# Shaping a minibinder against a UBP-type domain

The target, a UBP-type domain-containing protein, posed a problem of mixed chemistry. Its binding site placed tryptophan and phenylalanine rings among charged side chains, so a partner had to cover nonpolar surface while accommodating groups that are costly to remove from water.

Target sequence: MAFKVKECEHLNNVTEVGVIEKAECSDCVEMGSNWVHLRKCVDCGYIGCCDSSVNKHATKHFQSKGHPVIVSAEEGENWAWCYNDEIFKRL

Starting minibinder, 91 residues: GVARILIRAINAKSFNEMKRLIRELVKLYSEKKDKEIMNVLLRIFPHKSQAPRIAKRIVKYLRALKKEKSEDDKEEIIEQIGNLIMALKYL

A model of the two together, with the target as the first chain:
């Protein structure tokens, strides 16, 4: 069977990162922990720490809420990730 | 060897340089290198929760790239390998 690149409908409407108003992981702040980088859930705007961070709150948010798409909340980083389809989109 | 080129691709300064290094990597690639490639990726990204699945997809895509005849389809596979490396780096 010929190899085919998978398309992702969850990412179709994600064309830019948008405005990031708050630069913190609130769950890390609540528990007195630190983060490396921040991610934003496209569905609800939740901001959580990345997979390089000890707590991995962005991934935990996906696991609990099922919201499939994050974007980077770091300045100058323009990308999205779909957890469901495991596709990285450069914006 | 494959490990050295893969490490250089991971550390590439641009996406175009990463793609160039992926083209060099596939010239040395064979299925006998699968375990070596997996080990490098998991050693570099030991704390990324998606790393095992993403690394398996990189290997699957390298196999497909090695067999592909169409230059347009080769370029698409190279692009997707690059996106998976970016996912390992940024998630």
């Amino acid at each position: 069977m010929a190899f085919k690149v998978k398309e992702c409908e969850h990412l179709n409407n994600v064309t830019e990162v948008g405005v990031i108003e708050k630069a913190e992981c609130s769950d890390c702040v609540e528990m007195g922990s630190n983060w490396v980088h921040l991610r934003k859930c496209v569905d609800c705007g939740y901001i959580g720490c990345c997979d390089s961070s000890v707590n991995k709150h962005a991934t935990k948010h996906f696991q609990s809420k099922g919201h499939p798409v994050i974007v980077s909340a770091e300045e100058g980083e323009n990308w999205a990730w779909c957890y469901n389809d495991e596709i990285f989109k450069r914006l | 060897g494959v490990a050295r080129i893969l490490i250089r691709a991971i550390n590439a300064k641009s996406f175009n340089e990463m793609k160039r290094l992926i083209r060099e990597l596939v010239k040395l690639y064979s299925e006998k290198k699968d375990k070596e490639i997996m080990n490098v990726l998991l050693r570099i990204f030991p704390h990324k929760s998606q790393a095992p699945r993403i690394a398996k997809r990189i290997v699957k895509y390298l196999r497909a790239l090695k067999k592909e005849k169409s230059e347009d389809d080769k370029e698409e596979i190279i692009e997707q390998i690059g996106n998976l490396i970016m996912a390992l780096k940024y998630l």

All structures and effects on binding were computed, and none was measured. A script chose the mutations, and each trial was compared with the working design, the best one found up to that point.

## The Phe3 edge and the binder's C terminus

The first trial, A64L, enlarged a binder alanine in helix 4 that rested against target Phe3. It was predicted to be neutral and was not kept. Leucine met the same ring, and binder Asp73 and Glu76 also gained contacts with Phe3, without evident benefit.

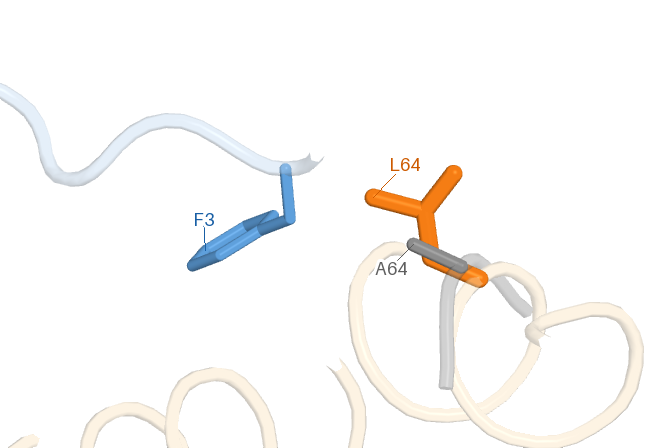
A64L beside target Phe3, with the old side chain in gray, the new one in orange and the target in blue. Each close-up shows one of several predicted models, with close polar atoms joined by dashes; a bond that most other predictions lack is treated as absent in the text.

Y61M+L91Y changed binder Tyr61, another neighbor of target Phe3, and the terminal Leu91, which lay against target Trp79 and Trp81 and shared a backbone hydrogen bond with target Asp51. The pair was predicted to bind more weakly and was dropped. Met61 still touched Phe3. Tyr91 reached target Asp51, Trp81 and Tyr83 but gave up Trp79 and the backbone pairing, perhaps because its ring seated the terminus differently.

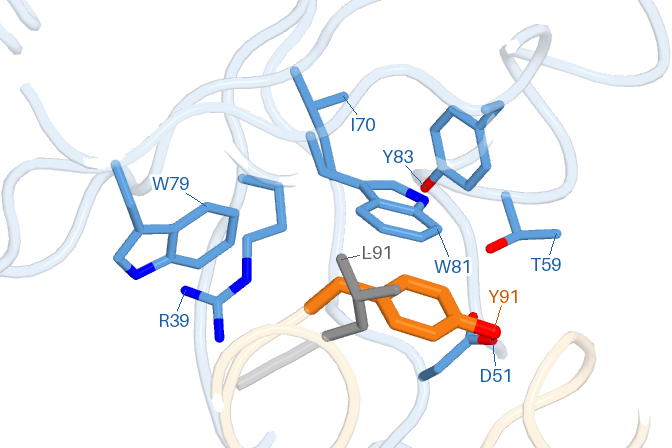
L91Y among target residues including Asp51, Trp79, Trp81 and Tyr83.

K48L+L91Y combined the same terminal mutation with replacement of binder Lys48, which touched target Asp51 and hydrogen-bonded to target Ser52. The calculation disfavored it. Leu48 only grazed Asp51, while Tyr91 added target Thr59, Ile70 and Tyr83 but again left Trp79. Losing the Ser52 bond or the original terminal fit could have been responsible.

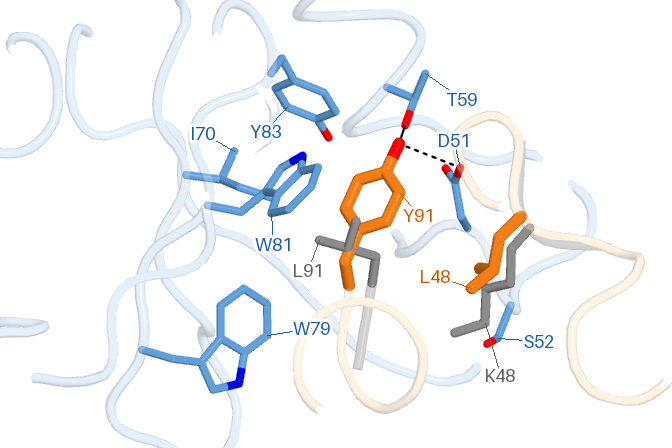
K48L+L91Y with target residues including Asp51, Ser52, Trp79 and Trp81.

A64V placed a branched side chain where the binder's alanine met target Phe3. The modelled interaction stayed about as strong, and alanine remained. Valine kept the same contact, suggesting, as leucine had, that extra bulk offered little here.

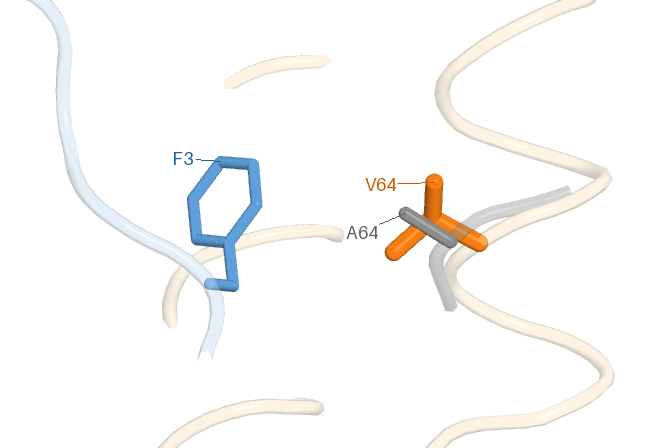
A64V next to target Phe3.

F15L+L91I altered binder Phe15, which leaned on target Arg90, and Leu91 on the target's tryptophan pair. The combination was predicted to be neutral and was set aside. Leu15 scarcely reached Arg90, while Ile91 preserved both tryptophan contacts and the backbone bond to target Asp51. A similar aliphatic residue apparently could do the terminal leucine's job.

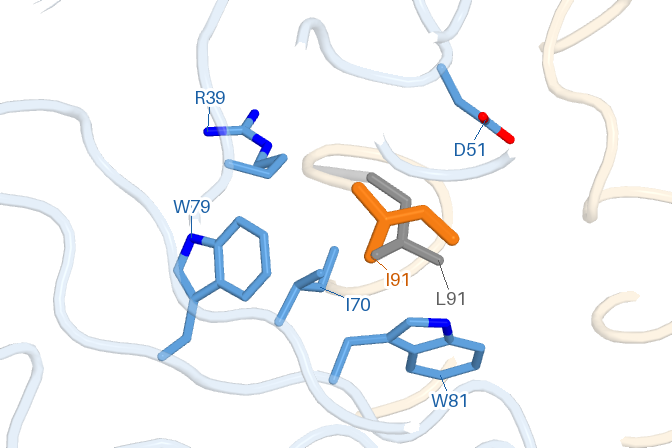
L91I with target Arg39, Asp51, Ile70, Trp79 and Trp81.

## Around target Glu86, Asp51 and the nearby rings

R53H+L84K replaced binder Arg53, which formed a salt bridge with target Glu86, and binder Leu84, which only brushed that glutamate. It was expected to reduce affinity. His53 hardly reached Glu86, Lys84 found no lasting partner, and binder Arg57 lost its hold on Glu86 too. Histidine is shorter than arginine and usually uncharged, making the lost bridge a plausible cause, though Lys84 may have contributed.

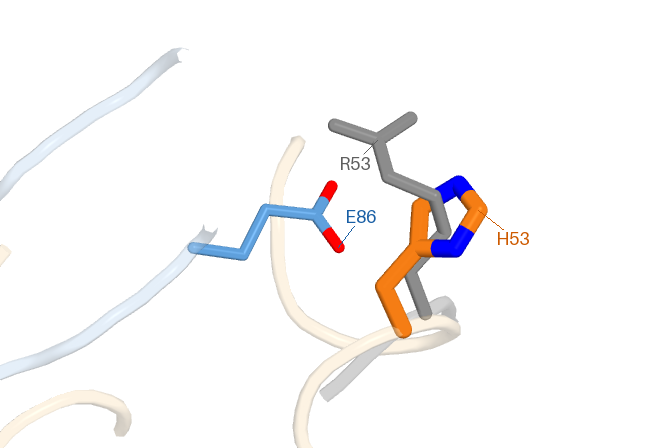
R53H beside target Glu86.

K27E+H47Y reversed the charge of binder Lys27, which had no stable target contact, and replaced binder His47, whose backbone hydrogen-bonded to target Lys56. Predicted affinity was essentially unchanged, so neither mutation was kept. Tyr47 made the same bond, as a main-chain interaction can survive a change of side chain.

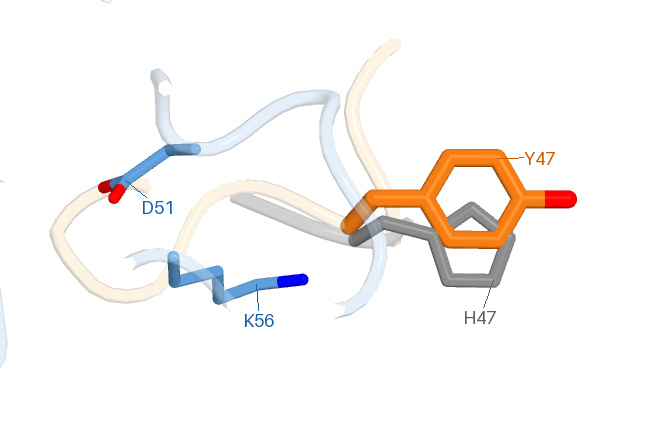
H47Y near target Asp51 and Lys56.

Y61L exchanged the binder's aromatic contact with target Phe3 for an aliphatic one. It was predicted to be neutral, and tyrosine stayed. Leucine also lay against Phe3, suggesting that this contact did not require a ring on the binder.

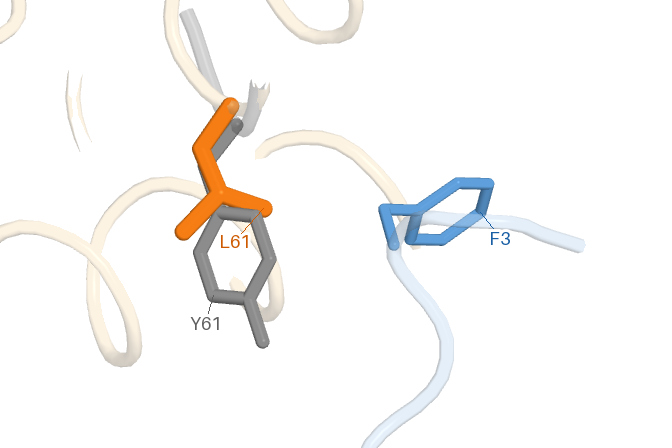
Y61L next to target Phe3.

Q50S shortened binder Gln50, which lightly touched target Asp51, Thr59, Trp81, Tyr83 and Glu86. The calculation showed no clear preference, and the working design stood. Ser50 made no persistent contact, and binder Ser49 lost its hydrogen bond to Asp51, so these interactions seemed to add little in this setting.

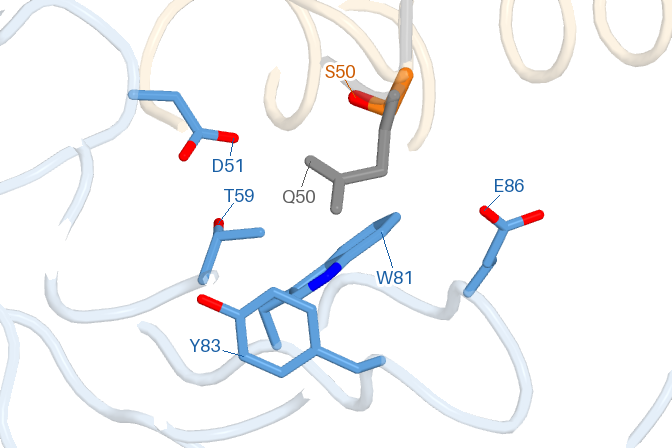
Q50S with target Asp51, Thr59, Trp81, Tyr83 and Glu86.

I54R put a positive charge in place of binder Ile54, which sat against target Trp81. It was predicted to be strongly deleterious. The complex could not be modelled reliably, leaving no new contacts to interpret. A long, charged side chain was probably hard to accommodate where a compact hydrocarbon had covered the ring.

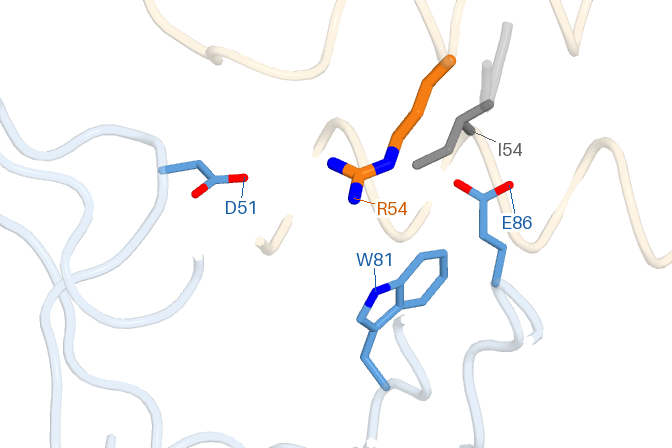
I54R with target Asp51, Trp81 and Glu86.

I77F+L91N enlarged binder Ile77, a neighbor of target Phe3, and put a polar residue in place of Leu91 on the target's tryptophans. The modelled interaction got weaker. Phe77 spread across target Phe3, Lys4 and Val5, but Asn91 retained only Trp81, losing Trp79 and the backbone bond to target Asp51. Losses at the terminus may have outweighed the broader contact, although neither mutation was tested alone.

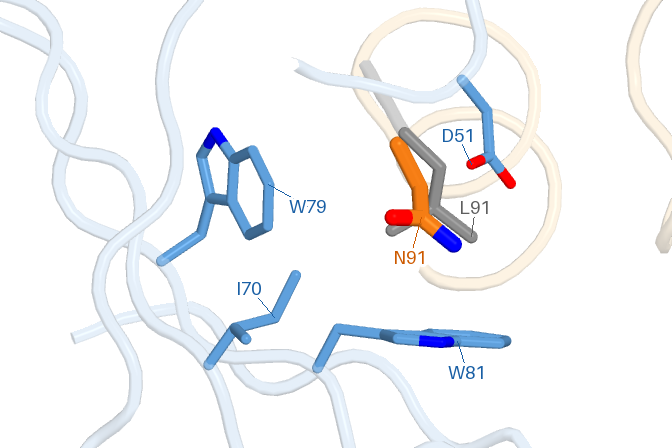
L91N with target Asp51, Ile70, Trp79 and Trp81.

H47Y+R57K revisited binder His47, beside target Lys56, and changed binder Arg57, which touched target Glu86 and hydrogen-bonded to its backbone. The pair was predicted to be neutral and was not adopted. Tyr47 kept its backbone bond, while Lys57 bonded to the backbones of target Asp85 and Glu86 and formed a salt bridge with the latter. The cost of shedding water may have offset these added polar contacts.

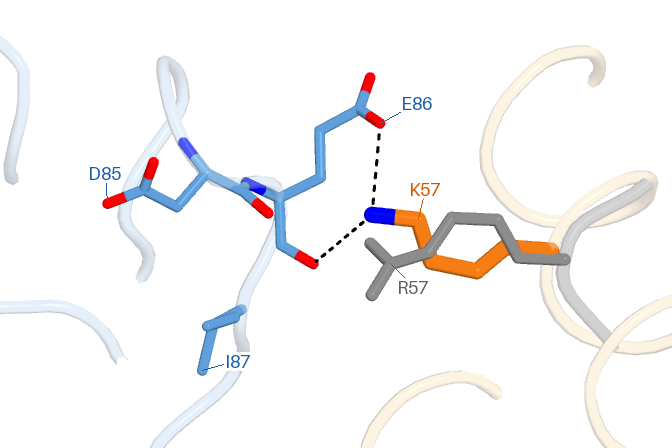
R57K alongside target Asp85, Glu86 and Ile87.

## Target Phe88 and Arg90

N83L replaced a binder asparagine in helix 5 that made only glancing contact with target Phe88 and Arg90. The variant was predicted to bind more tightly and became the working design. Leu83 settled against both residues, and binder Met86 also reached Arg90, although binder Arg57 lost its bond to the target backbone. Leucine likely suited a surface formed by the phenyl ring and the hydrocarbon stem of the arginine.

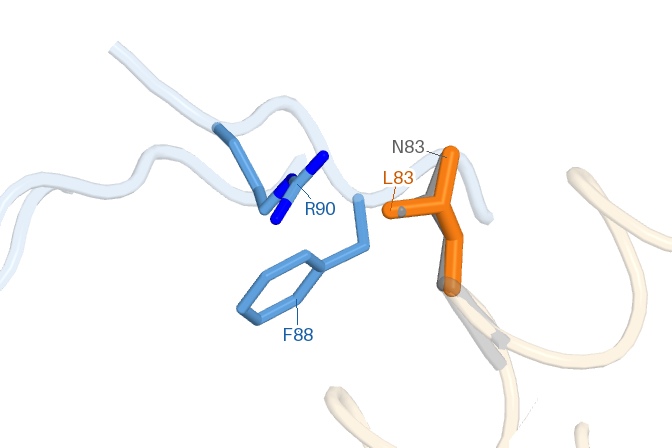
N83L with target Phe88 and Arg90.

L83Y put an aromatic ring where the binder's new leucine met target Phe88 and Arg90. It was disfavored by the calculation. Tyrosine touched the same residues, so the contacts alone did not explain the result. Its larger, flatter shape may have fitted less well.

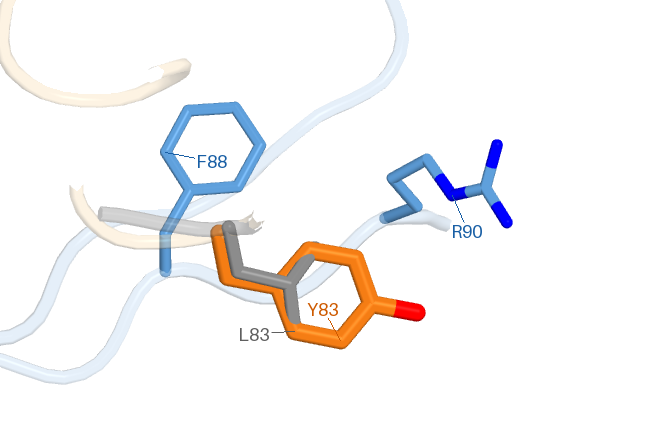
L83Y beside target Phe88 and Arg90.

L83D swapped the same leucine, on target Phe88 and Arg90, for an acid. This was expected to reduce affinity, and leucine stayed. Asp83 kept the Phe88 contact and formed a salt bridge with Arg90, while contacts elsewhere shifted. The charge pair apparently could not repay the loss of nonpolar surface and the partial dehydration of a carboxylate.

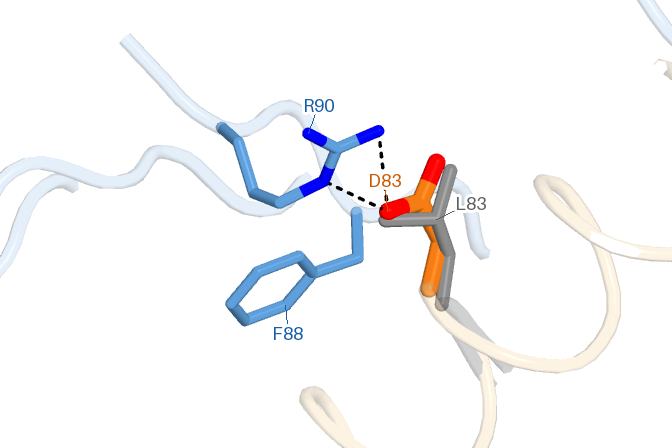
L83D near target Phe88 and Arg90.

## From the Asp51 loop across the aromatic strands

S49H+I54L changed binder Ser49, which hydrogen-bonded to target Asp51 through both backbone and side chain, and binder Ile54 on target Trp81. The pair was predicted to be beneficial and joined N83L in the working design. His49 only skimmed target Asp51 and Thr59, and Leu54 stayed on Trp81. Binder Gln50 now bonded to Asp51 and binder Arg57 regained the backbone of target Glu86, while other contacts lapsed, including the bond to target Lys56. A better fit on the tryptophan or a rearranged loop could explain the gain, and neither mutation could be credited alone.

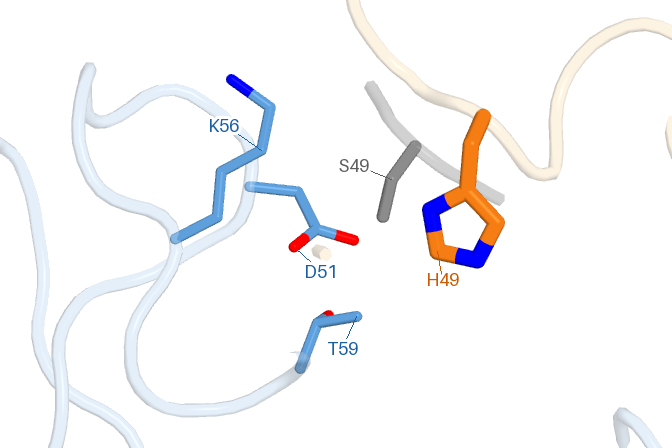
S49H with target Asp51, Lys56 and Thr59.

L83Q introduced an uncharged amide where binder Leu83 covered target Phe88 and Arg90. The variant was predicted to bind much more weakly. Gln83 touched both residues and hydrogen-bonded to the Arg90 backbone, and binder Glu79 gained a salt bridge with Arg90. Burying a polar group in place of leucine was probably costly, but the contacts did not account for the size of the drop.

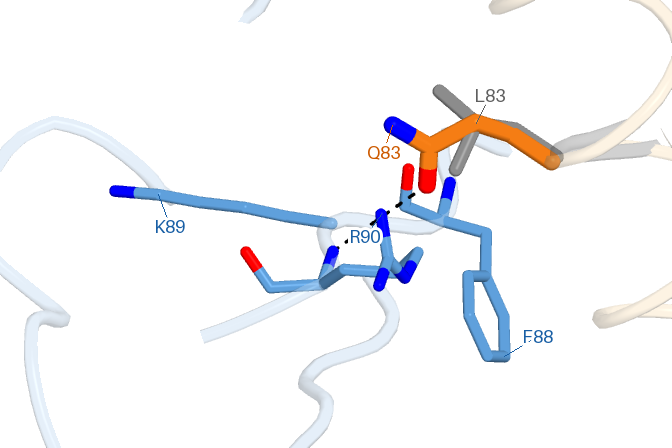
L83Q with target Phe88, Lys89 and Arg90.

R53M+A87S replaced binder Arg53, the salt-bridge partner of target Glu86, and added a hydroxyl to binder Ala87, which nestled against target Trp81 and Phe88. The calculation strongly disfavored the pair. Met53 touched Glu86 without pairing charges, and Ser87 kept only Phe88. Binder Leu54 and Leu83 also came away from Trp81 and Phe88, respectively. The missing charge, the disturbed packing or both may have been to blame.

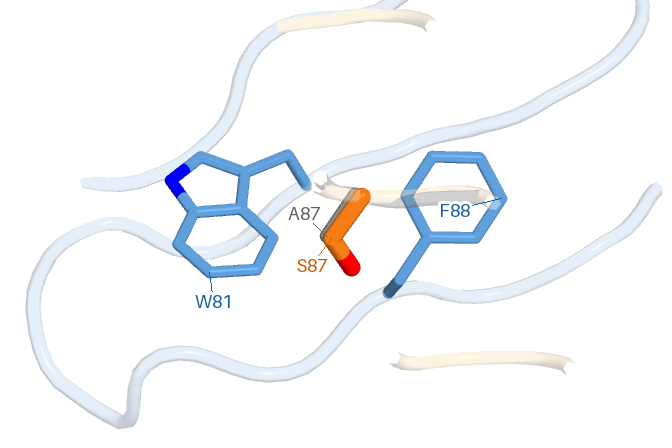
A87S beside target Trp81 and Phe88.

M86Q+L91Y altered binder Met86, which lay on target Phe88, and binder Leu91, on target Trp79 and Trp81. The modelled interaction got much weaker, and the working design was retained. Gln86 still touched Phe88, but binder Leu83 lost it. Tyr91 reached both tryptophans this time, yet again lacked the backbone-to-backbone bond with target Asp51. Loss of Trp79 therefore could not explain every Tyr91 result. An altered terminal backbone was a more consistent suspect, perhaps compounded here by poorer coverage of Phe88.

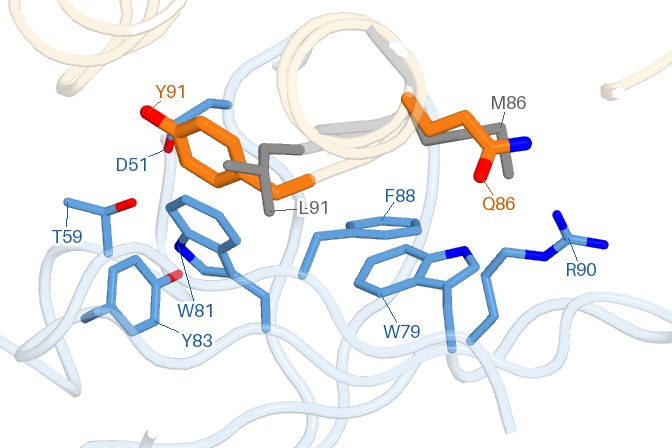
M86Q+L91Y with target residues including Asp51, Trp79, Trp81 and Phe88.

## The whole interface

The best design overall carried S49H+I54L+N83L. It was predicted to bind much more tightly than the starting minibinder, and its interface was modelled with confidence.

Final sequence: GVARILIRAINAKSFNEMKRLIRELVKLYSEKKDKEIMNVLLRIFPHKHQAPRLAKRIVKYLRALKKEKSEDDKEEIIEQIGLLIMALKYL

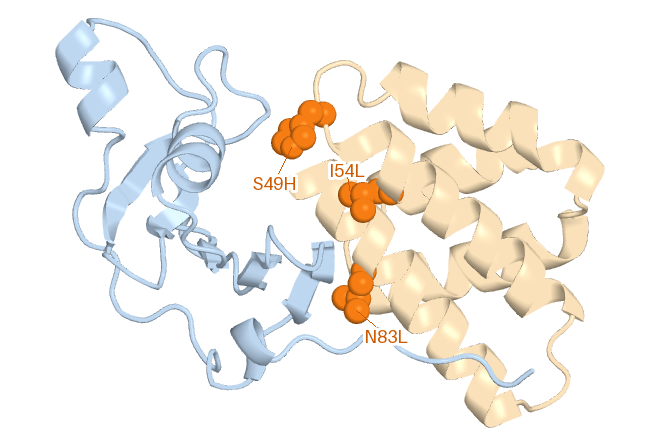
The final complex, with the target in pale blue, the binder in pale orange and the side chains changed by S49H+I54L+N83L as orange spheres.

The predictions favored aliphatic side chains over the target's Trp79, Trp81 and Phe88. The clearest case was binder position 83, where leucine outperformed asparagine, tyrosine, aspartate and glutamine. The favored binder also had leucine at 54, methionine at 86, a small alanine at 87 and Tyr90, which was never varied. Leucine or isoleucine at 91 preserved both the tryptophan contacts and the backbone pairing with target Asp51.

Around this center, the favored design kept binder Arg53 paired with target Glu86, and binder Lys48 and Gln50 by target Asp51. Binder positions 61 and 64, at the target's Phe3 edge, accepted other nonpolar residues without predicted gain.

The calculations argued against arginine at binder position 54 and against polar or bulky residues at 83, even ones that added a hydrogen bond or salt bridge. With less certainty, because these mutations came only in pairs, they also argued against replacing binder Lys48 or Arg53, making positions 86 or 87 polar, and ending the chain in tyrosine or asparagine.